User: A proline in a loop near the start of the target chain marks this site, alongside strands and a helix. The target is a peptidase A2 domain-containing protein from Solanoideae, possibly a single domain of it.

Target sequence: MVDFPREVDTPHVQLDIYSSKWDKSVQVIALMDTGAASTILNAAVIPDDKWISHFQNSSTPSKEILTTKLITKHPFVIKFFPGLQFRTKLLGSAVPGRDLIIGFDIYTKLMDRLERE

Starting minibinder: GYRLATVQVTVPDKNGNPVKVNALVAVREKTGKFRYLAWYTEDLNRVDHEEVKKAVDELQELLLQ

Modelled complex:
């Protein structure tokens, strides 16, 4: 039996995130959710001192508005693997049962990168 | 464009034991070729990221022959 790629709407993946090369990276289980406008990190994943107050409304797949109240002080690297990573500040929220939601903002950067290669 | 998909591969863990892993890939809609992005499993993770990428790349070469 030959395994073929299967399309899924919201796959889970293991990624690493870190704020600098001297900080220990954090392994997270990310949900790839292109219906979410913004990428959101569960506020519990990193220490409180990495966050600052920041209010932002984001559309969700259900068309509801999610208000996030935190953003990271500094950009974090979202690492898929060496050679495929993105540096951005991350919105923070209490997202029960999830570490990270990769939204459309990162998805478009990923697709743009793949199109250029 | 690309779309997201998963493919299952078997890779050795740190002890050499086979582990089934789901890999996230980007599938080129025009050609059906796919590129490795990431992986996951529901169990404790003991696999090397590079082993998963290697397995996915090898599978891609097999399917294109």
């Amino acid at each position: 039996m030959v395994d073929f790629p299967r399309e899924v709407d919201t796959p889970h993946v293991q990624l690493d995130i870190y704020s600098s090369k001297w900080d220990k990276s954090v392994q997270v289980i990310a949900l790839m959710d292109t219906g979410a406008a913004s990428t959101i990190l569960n506020a519990a994943v990193i220490p409180d001192d990495k966050w600052i107050s920041h209010f932002q409304n984001s559309s969700t797949p259900s068309k509801e508005i999610l208000t996030t109240k935190l953003i990271t002080k500094h950009p974090f690297v979202i690492k898929f693997f060496p050679g495929l990573q993105f540096r951005t500040k991350l919105l923070g929220s209490a997202v029960p049962g999830r570490d990270l939601i990769i939204g459309f903002d990162i998805y478009t950067k990923l697709m743009d990168r793949l199109e250029r290669e | 464009g690309y779309r997201l998909a998963t493919v299952q591969v078997t890779v050795p863990d740190k002890n050499g034991n086979p582990v089934k892993v789901n890999a996230l890939v980007a599938v080129r809609e025009k050609t059906g070729k796919f590129r490795y992005l990431a992986w996951y499993t529901e169990d404790l993770n003991r696999v090397d990221h590079e082993e998963v990428k290697k397995a996915v790349d090898e599978l891609q070469e097999l399917l294109l022959q």

How do they fit together?

Expert: The structures and binding effects are all computed from models, not measured. The binder's first strand runs along the target loop carrying Pro5, its third strand pairs with target Gln14, and binder Leu24 rests on target Pro11, Val13 and Met32. Each design mutates the best binder so far, the parent sequence, and is compared with it.

User: Would Leu24 to Tyr with Leu37 to Ile be considered an affinity-maturing change?

Expert: No, predicted affinity erodes sharply. Leu24 sits on a nonpolar patch, Leu37 lies against target Leu110 and Leu114, and the mutant has no reliable binding pose. Tyrosine's bulk or isoleucine's branching near the backbone may spoil those fits.

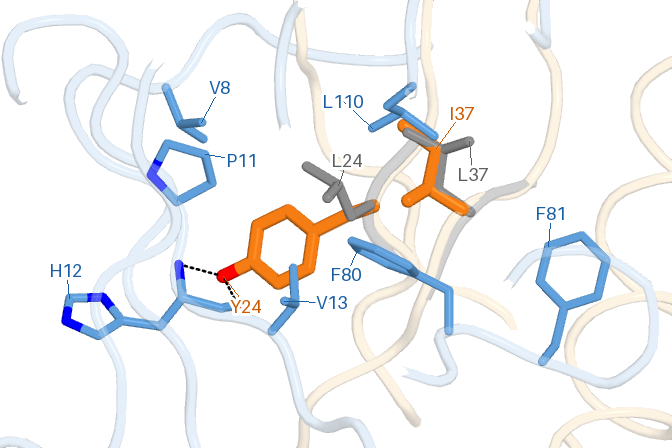
Leu24 to Tyr and Leu37 to Ile near target Pro11, Val13 and Leu110, with old side chains gray, new ones orange and target residues blue. Here and below, any dashes link polar atoms that lie close in one sampled model; the text counts only contacts that most of the models share.

User: Indicate whether Ala38 to Leu with Asn45 to Leu raises, lowers or preserves binding.

Expert: It lowers predicted binding greatly. Ala38, on the third strand, sits against target Val13, while loop residue Asn45 grazes target Gln14. The mutant cannot be placed confidently, perhaps because leucine needs more room than alanine's spot offers.

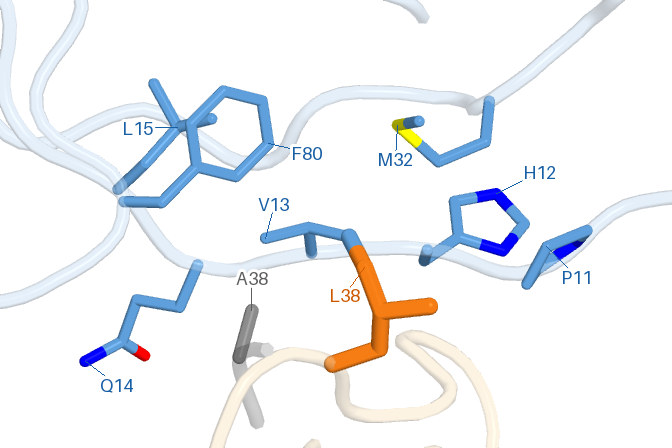
Ala38 to Leu near target Val13 and Gln14.

User: Can you tell me whether Leu4 to Ile with Ala26 to Gly improves or worsens binding?

Expert: It worsens predicted binding by a wide margin. Leu4, on the first strand, contacts target Met32 and Tyr107; Ala26, on the second, only brushes target Leu114. No dependable pose remains. Isoleucine may fit poorly, or glycine may loosen the binder's sheet.

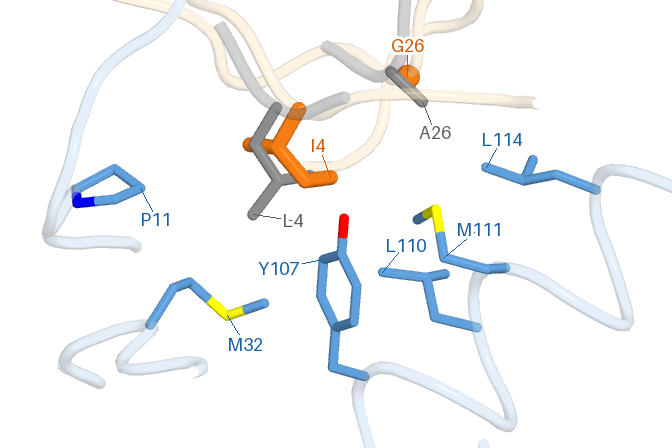
Leu4 to Ile and Ala26 to Gly near target Met32, Tyr107 and Leu114.

User: Would Gln8 to Glu with Tyr40 to Ala mature affinity?

Expert: Yes, predicted affinity matures, and this becomes the parent sequence. Tyr40 lies against target His12 and Val13, which alanine hardly reaches. However, binder Thr41 gains a backbone hydrogen bond with target His12, binder Glu42 settles against that histidine, and binder Leu44 meets target Gln27. Removing the ring may let this loop approach. Glu8 puts a like charge near target Asp3, which Gln8 only grazes, so its contacts suggest no benefit, though the mutations are not separated.

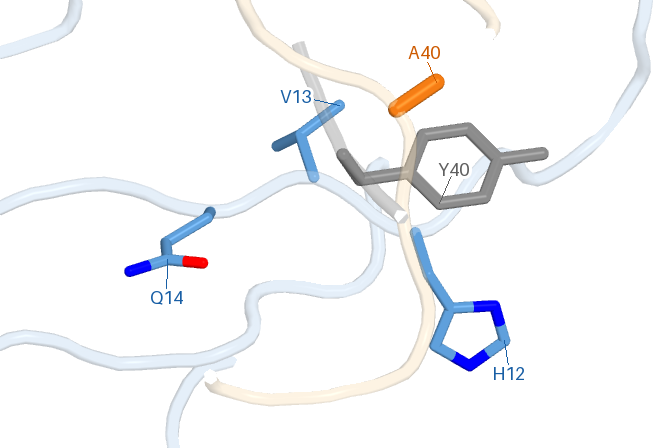
Tyr40 to Ala beside target His12, Val13 and Gln14.

User: Does Glu8 to Leu with Leu44 to Glu raise, lower or preserve binding?

Expert: It lowers predicted binding steeply, leaving no trustworthy pose. Leu8 removes the like charge near target Asp3, but Glu44 puts an acid where leucine touches target Gln14, Gln27, Val28 and Ile29. Burying a charge there could be costly.

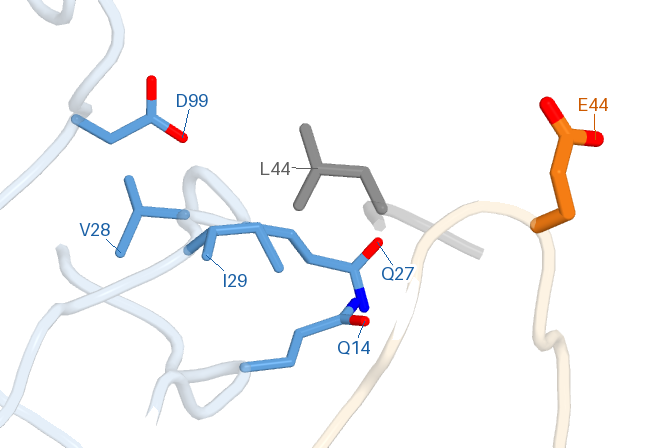
Leu44 to Glu, overlaid on the parent sequence's pose, near target Gln14, Gln27, Val28 and Ile29.

User: Does Leu4 to Ile with Tyr36 to Asn improve or worsen binding?

Expert: It worsens the prediction severely, and the pose becomes uncertain. In the parent sequence, Leu4 rests on target Tyr107 and Tyr36 on target Phe81. Asparagine cannot supply that aromatic contact. Isoleucine at 4 now appears in two poor designs, though never alone.

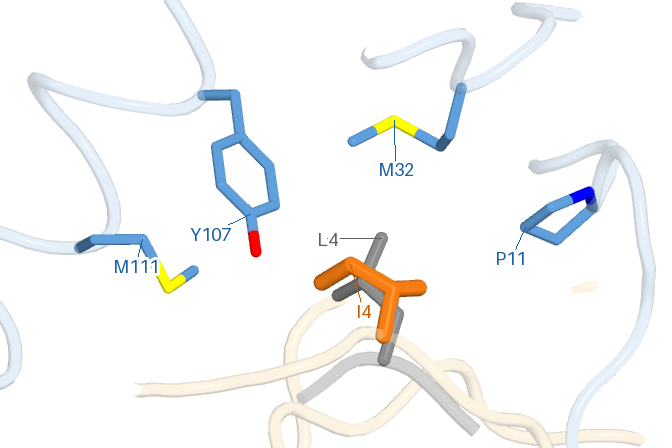
Leu4 to Ile near target Met32 and Tyr107.

User: Is Glu42 to Met with His49 to Lys affinity-maturing?

Expert: No, modelled affinity erodes heavily. On the binder's helix, Lys49 forms a salt bridge with target Asp16, where His49 has no stable partner. But Met42 gives up glutamate's contact with target His12 and only skims target Ile29, while binder Asn45 loses its backbone hydrogen bond to target Gln14. The disturbed loop may outweigh the new charge pair.

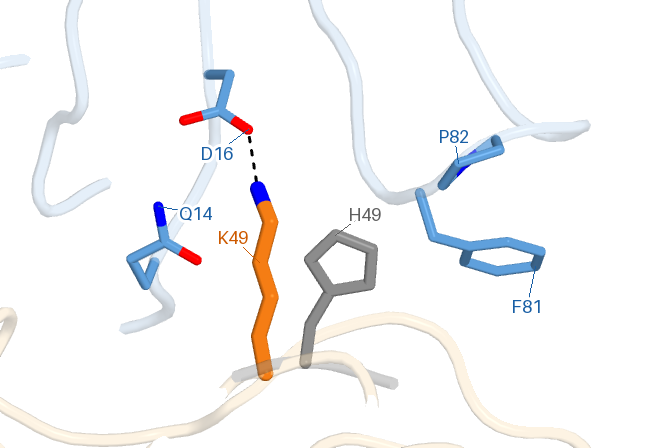
His49 to Lys near target Asp16, Phe81 and Pro82.

User: Indicate whether Ala5 to Leu with Leu24 to Ala raises, lowers or preserves binding.

Expert: It lowers predicted binding drastically, with no convincing pose. Ala5 nestles against target Pro5 and Arg6, where leucine may crowd the loop. Alanine at 24 probably leaves a gap over target Pro11, Val13 and Met32.

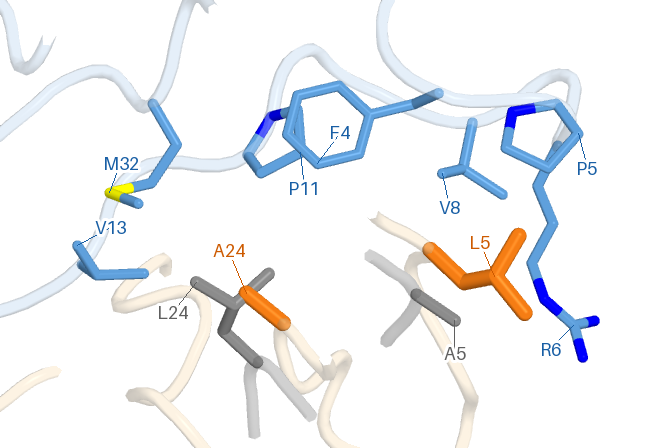
Ala5 to Leu and Leu24 to Ala near target Pro5, Arg6, Pro11, Val13 and Met32.

User: Can you tell me whether Val7 to Ile with Glu8 to Val improves or worsens binding?

Expert: It worsens predicted binding greatly, and the mutant has no reliable placement. Val7 lightly touches target Asp3, Phe4 and Pro5, and valine at 8 removes an apparent repulsion. These contacts do not explain the loss.

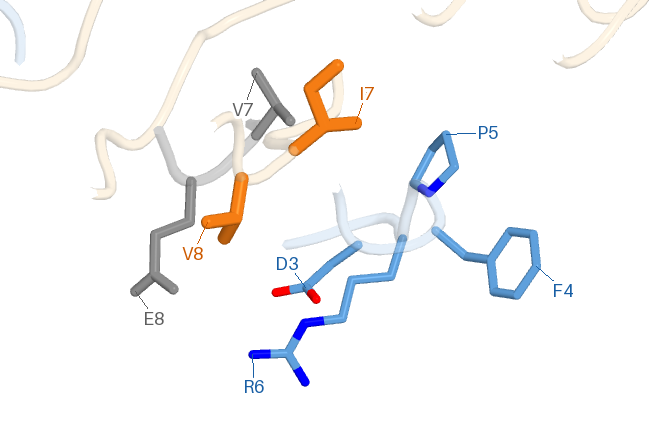
Val7 to Ile and Glu8 to Val beside target Asp3, Phe4 and Pro5.

User: Would Phe34 to Val with Glu42 to Asp count as affinity maturation?

Expert: No, predicted affinity erodes. Both side chains shorten: Val34 scarcely reaches target Pro5, which the phenylalanine ring covers, and Asp42 trades target His12 for a faint contact with target Ile29. Binder Ala5 also stops packing against target Arg6, and binder Arg35 against target Glu117. Lost reach is a plausible cause.

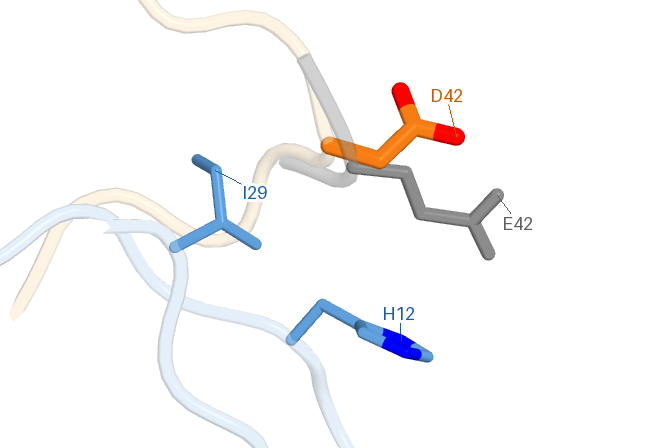
Glu42 to Asp near target His12 and Ile29.

User: Does Glu8 to Tyr with Leu24 to Ile raise, lower or preserve binding?

Expert: It lowers expected binding sharply, leaving the pose unresolved. Tyrosine replaces the acid near target Asp3 with a large ring. Isoleucine keeps leucine's size but branches earlier, so the patch around target Val13 may be sensitive to shape. Either mutation could be responsible.

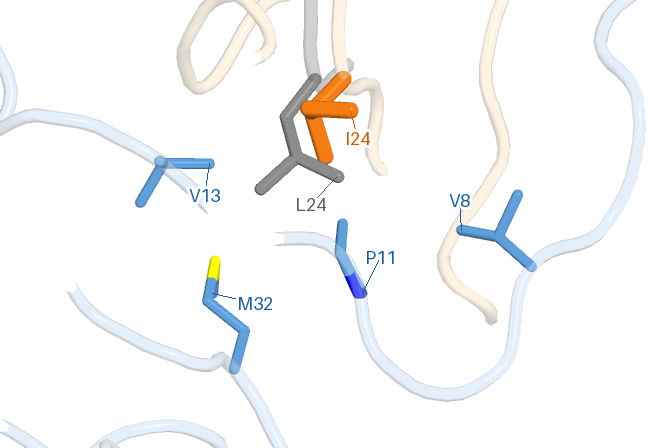
Leu24 to Ile near target Pro11, Val13 and Met32.

User: Does Arg35 to Lys with Leu44 to Gly improve or worsen binding?

Expert: It worsens predicted binding. Arg35 lies on target Leu114 and forms a salt bridge with target Glu117; the shorter lysine hardly touches either. Gly44 keeps only faint contact with target Gln14 and Gln27, and binder Asn45 loses its hydrogen bond to that Gln14. Binder Leu63 gains target Phe4 and binder Glu8 is no longer close to target Asp3, but these apparently do not compensate.

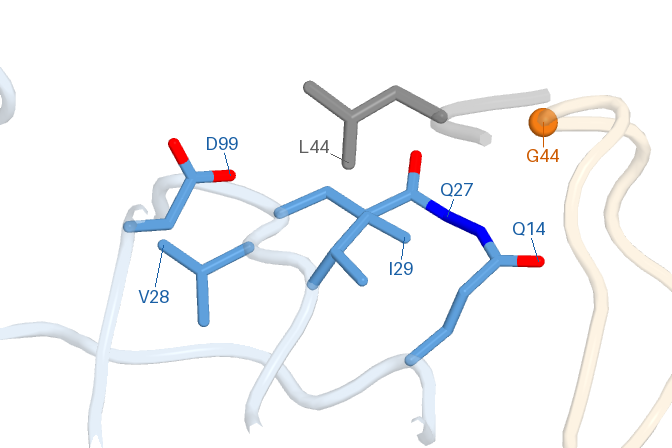
Leu44 to Gly near target Gln14, Gln27, Val28 and Ile29.

User: Would Ala40 to Leu with Thr41 to Tyr mature affinity?

Expert: No, computed affinity erodes badly, and no credible pose emerges. Ala40 just brushes target His12 and Val13, while Thr41 pairs its backbone with His12. Two larger side chains may push the binder away from that strand.

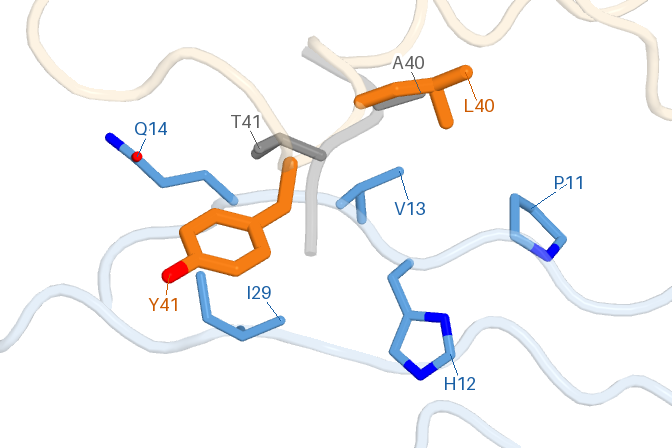
Ala40 to Leu and Thr41 to Tyr near target His12, Val13 and Gln14.

User: Indicate whether Thr6 to Met with Trp39 to Glu raises, lowers or preserves binding.

Expert: It raises predicted binding, making this the parent sequence. Met6 keeps threonine's backbone pairing with target Arg6 and its contact with target Val8, and Glu39 keeps tryptophan's backbone pairing with target Gln14. Binder Leu4 gains target Pro11, while binder Ala5 and Arg35 stop packing against target Arg6 and Glu117, respectively. Methionine may suit its nonpolar neighbours, but the contacts do not clearly explain the gain.

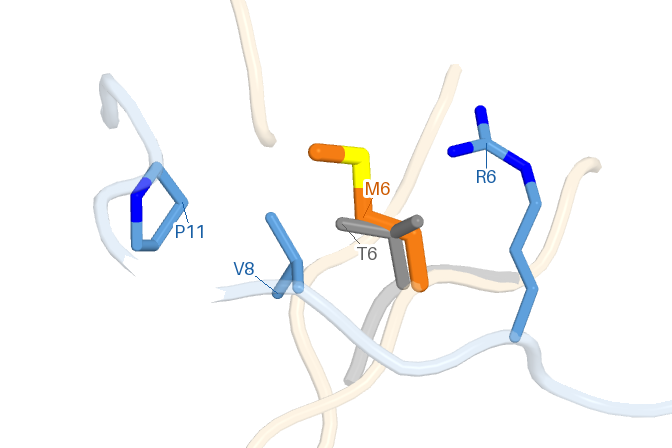
Thr6 to Met near target Arg6, Val8 and Pro11.

User: Can you tell me whether Glu39 to Tyr with Leu44 to Gly improves or worsens binding?

Expert: It improves predicted binding, and both mutations enter the parent sequence. Tyr39 retains the backbone pairing with target Gln14. Gly44 exchanges leucine's side-chain contacts for backbone hydrogen bonds to target Gln14 and Gln27, and binder Thr41 switches its backbone bond from target His12 to Gln14. Binder Ala5 and Leu24 regain target Arg6 and Met32, respectively, while binder Leu4 loses target Pro11 and its backbone pairing with target Val8. Glycine may let the loop resettle, but it accompanies a predicted loss alongside Lys35, so any benefit seems to depend on context.

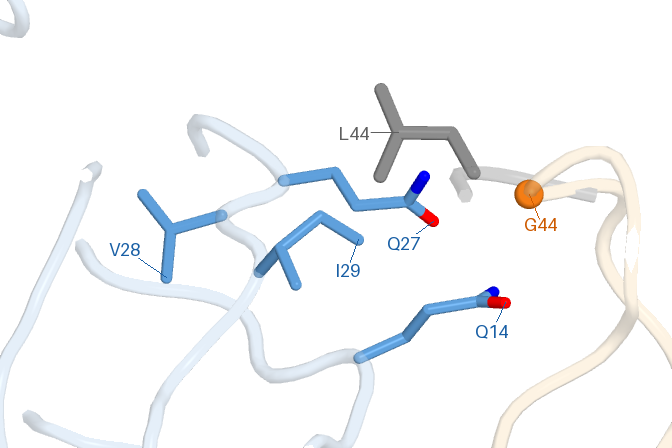
Leu44 to Gly beside target Gln14, Gln27, Val28 and Ile29.

User: Is Val27 to Ile with Phe34 to Met an affinity-maturing change?

Expert: No, predicted affinity stays about flat, so the parent sequence stands. Ile27 presses on target Pro5, which valine only grazes, and Met34 preserves phenylalanine's contact with that proline. Binder Gly44 loses its hydrogen bond to target Gln27, possibly offsetting the added packing.

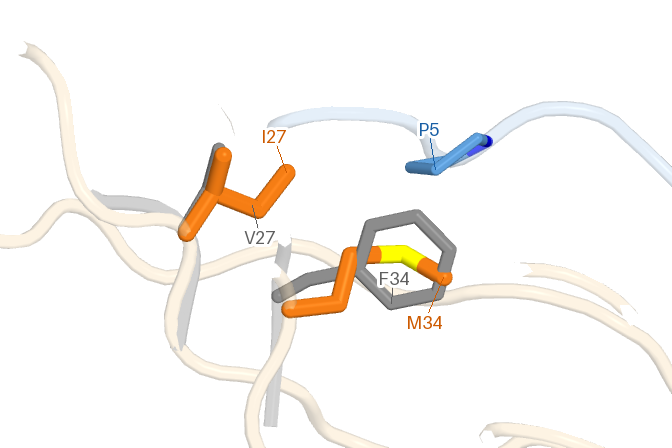
Val27 to Ile and Phe34 to Met around target Pro5.

User: Does Arg35 to His with Leu63 to Ser raise, lower or preserve binding?

Expert: It lowers predicted binding greatly, with no dependable pose. Arg35 lies against target Leu114, hydrogen-bonds to its backbone and pairs with target Glu117. Histidine is shorter and mostly uncharged. Serine, meanwhile, removes the nonpolar surface that Leu63, on the binder's helix, offers target Val2 and Phe4. Both losses could matter.

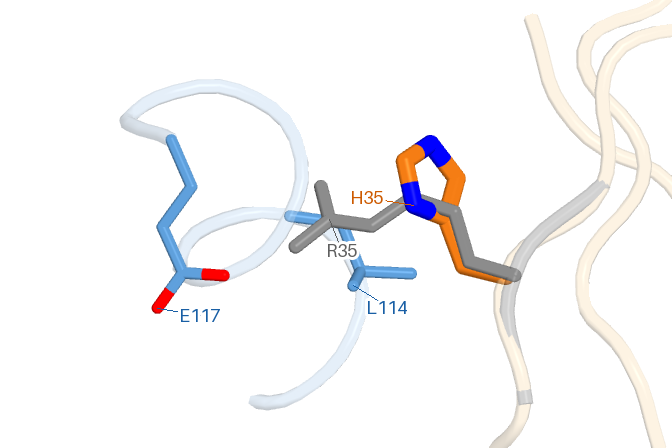
Arg35 to His, overlaid on the parent sequence's pose, near target Leu114 and Glu117.

User: Does Arg3 to Asn with Leu24 to Phe improve or worsen binding?

Expert: It worsens modelled binding severely, and the pose is again uncertain. Arg3 makes only glancing contact with target Glu7, whereas Leu24 sits on target Pro11, Val13 and Met32. Phenylalanine may be too bulky there. Every replacement of Leu24 accompanies a large predicted loss, suggesting a close fit, though each comes with a second mutation.

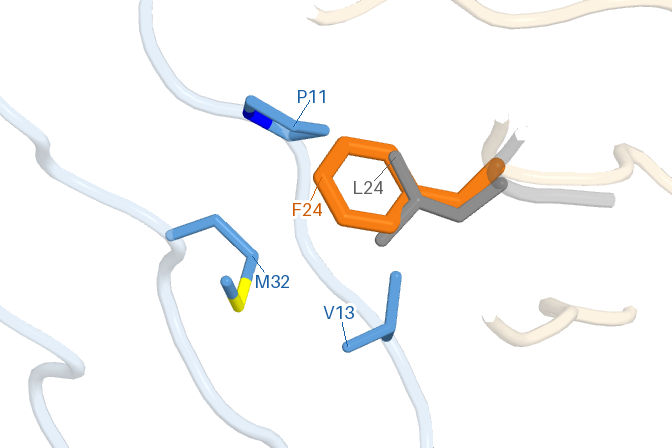
Leu24 to Phe near target Pro11, Val13 and Met32.

User: Which design comes out best, and what does this target want?

Expert: The best carries Thr6 to Met, Gln8 to Glu, Trp39 to Tyr, Tyr40 to Ala and Leu44 to Gly. It has a confidently modelled interface and is predicted to bind far better than the start.

Its sequence: GYRLAMVEVTVPDKNGNPVKVNALVAVREKTGKFRYLAYATEDGNRVDHEEVKKAVDELQELLLQ

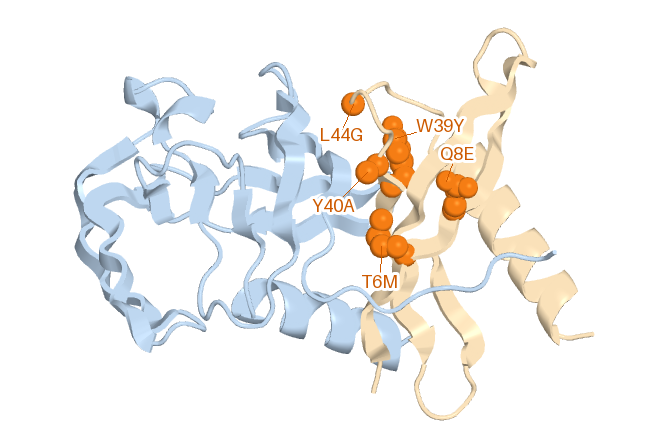
The whole final complex, with the target pale blue, the binder pale orange and side chains that differ from the start as orange spheres.

The predictions favor a closely fitted nonpolar centre: binder Leu24 on target Pro11, Val13 and Met32, binder Leu4 on target Met32 and Tyr107, and binder Leu37 on target Leu110 and Leu114. Binder Tyr2 covers the target helix, Tyr36 meets target Phe81, Leu63 meets target Val2 and Phe4, and phenylalanine or methionine at 34 covers target Pro5.

They also favor backbone pairing from binder positions 6 and 39 to target Arg6 and Gln14, and a binder loop at 41 to 45 that hydrogen-bonds to target Gln14 and Gln27. At the edges, binder Arg28, Arg35 and Arg46 pair with target Glu115, Glu117 and Asp16, respectively.

Since every mutation comes paired, the cautions are inferences. The predictions argue against bulk at binder positions 5, 38 and 40, reshaping Leu4 or Leu24, shortening Arg35, nonpolar or aromatic replacements for Glu8, and an acid at 44.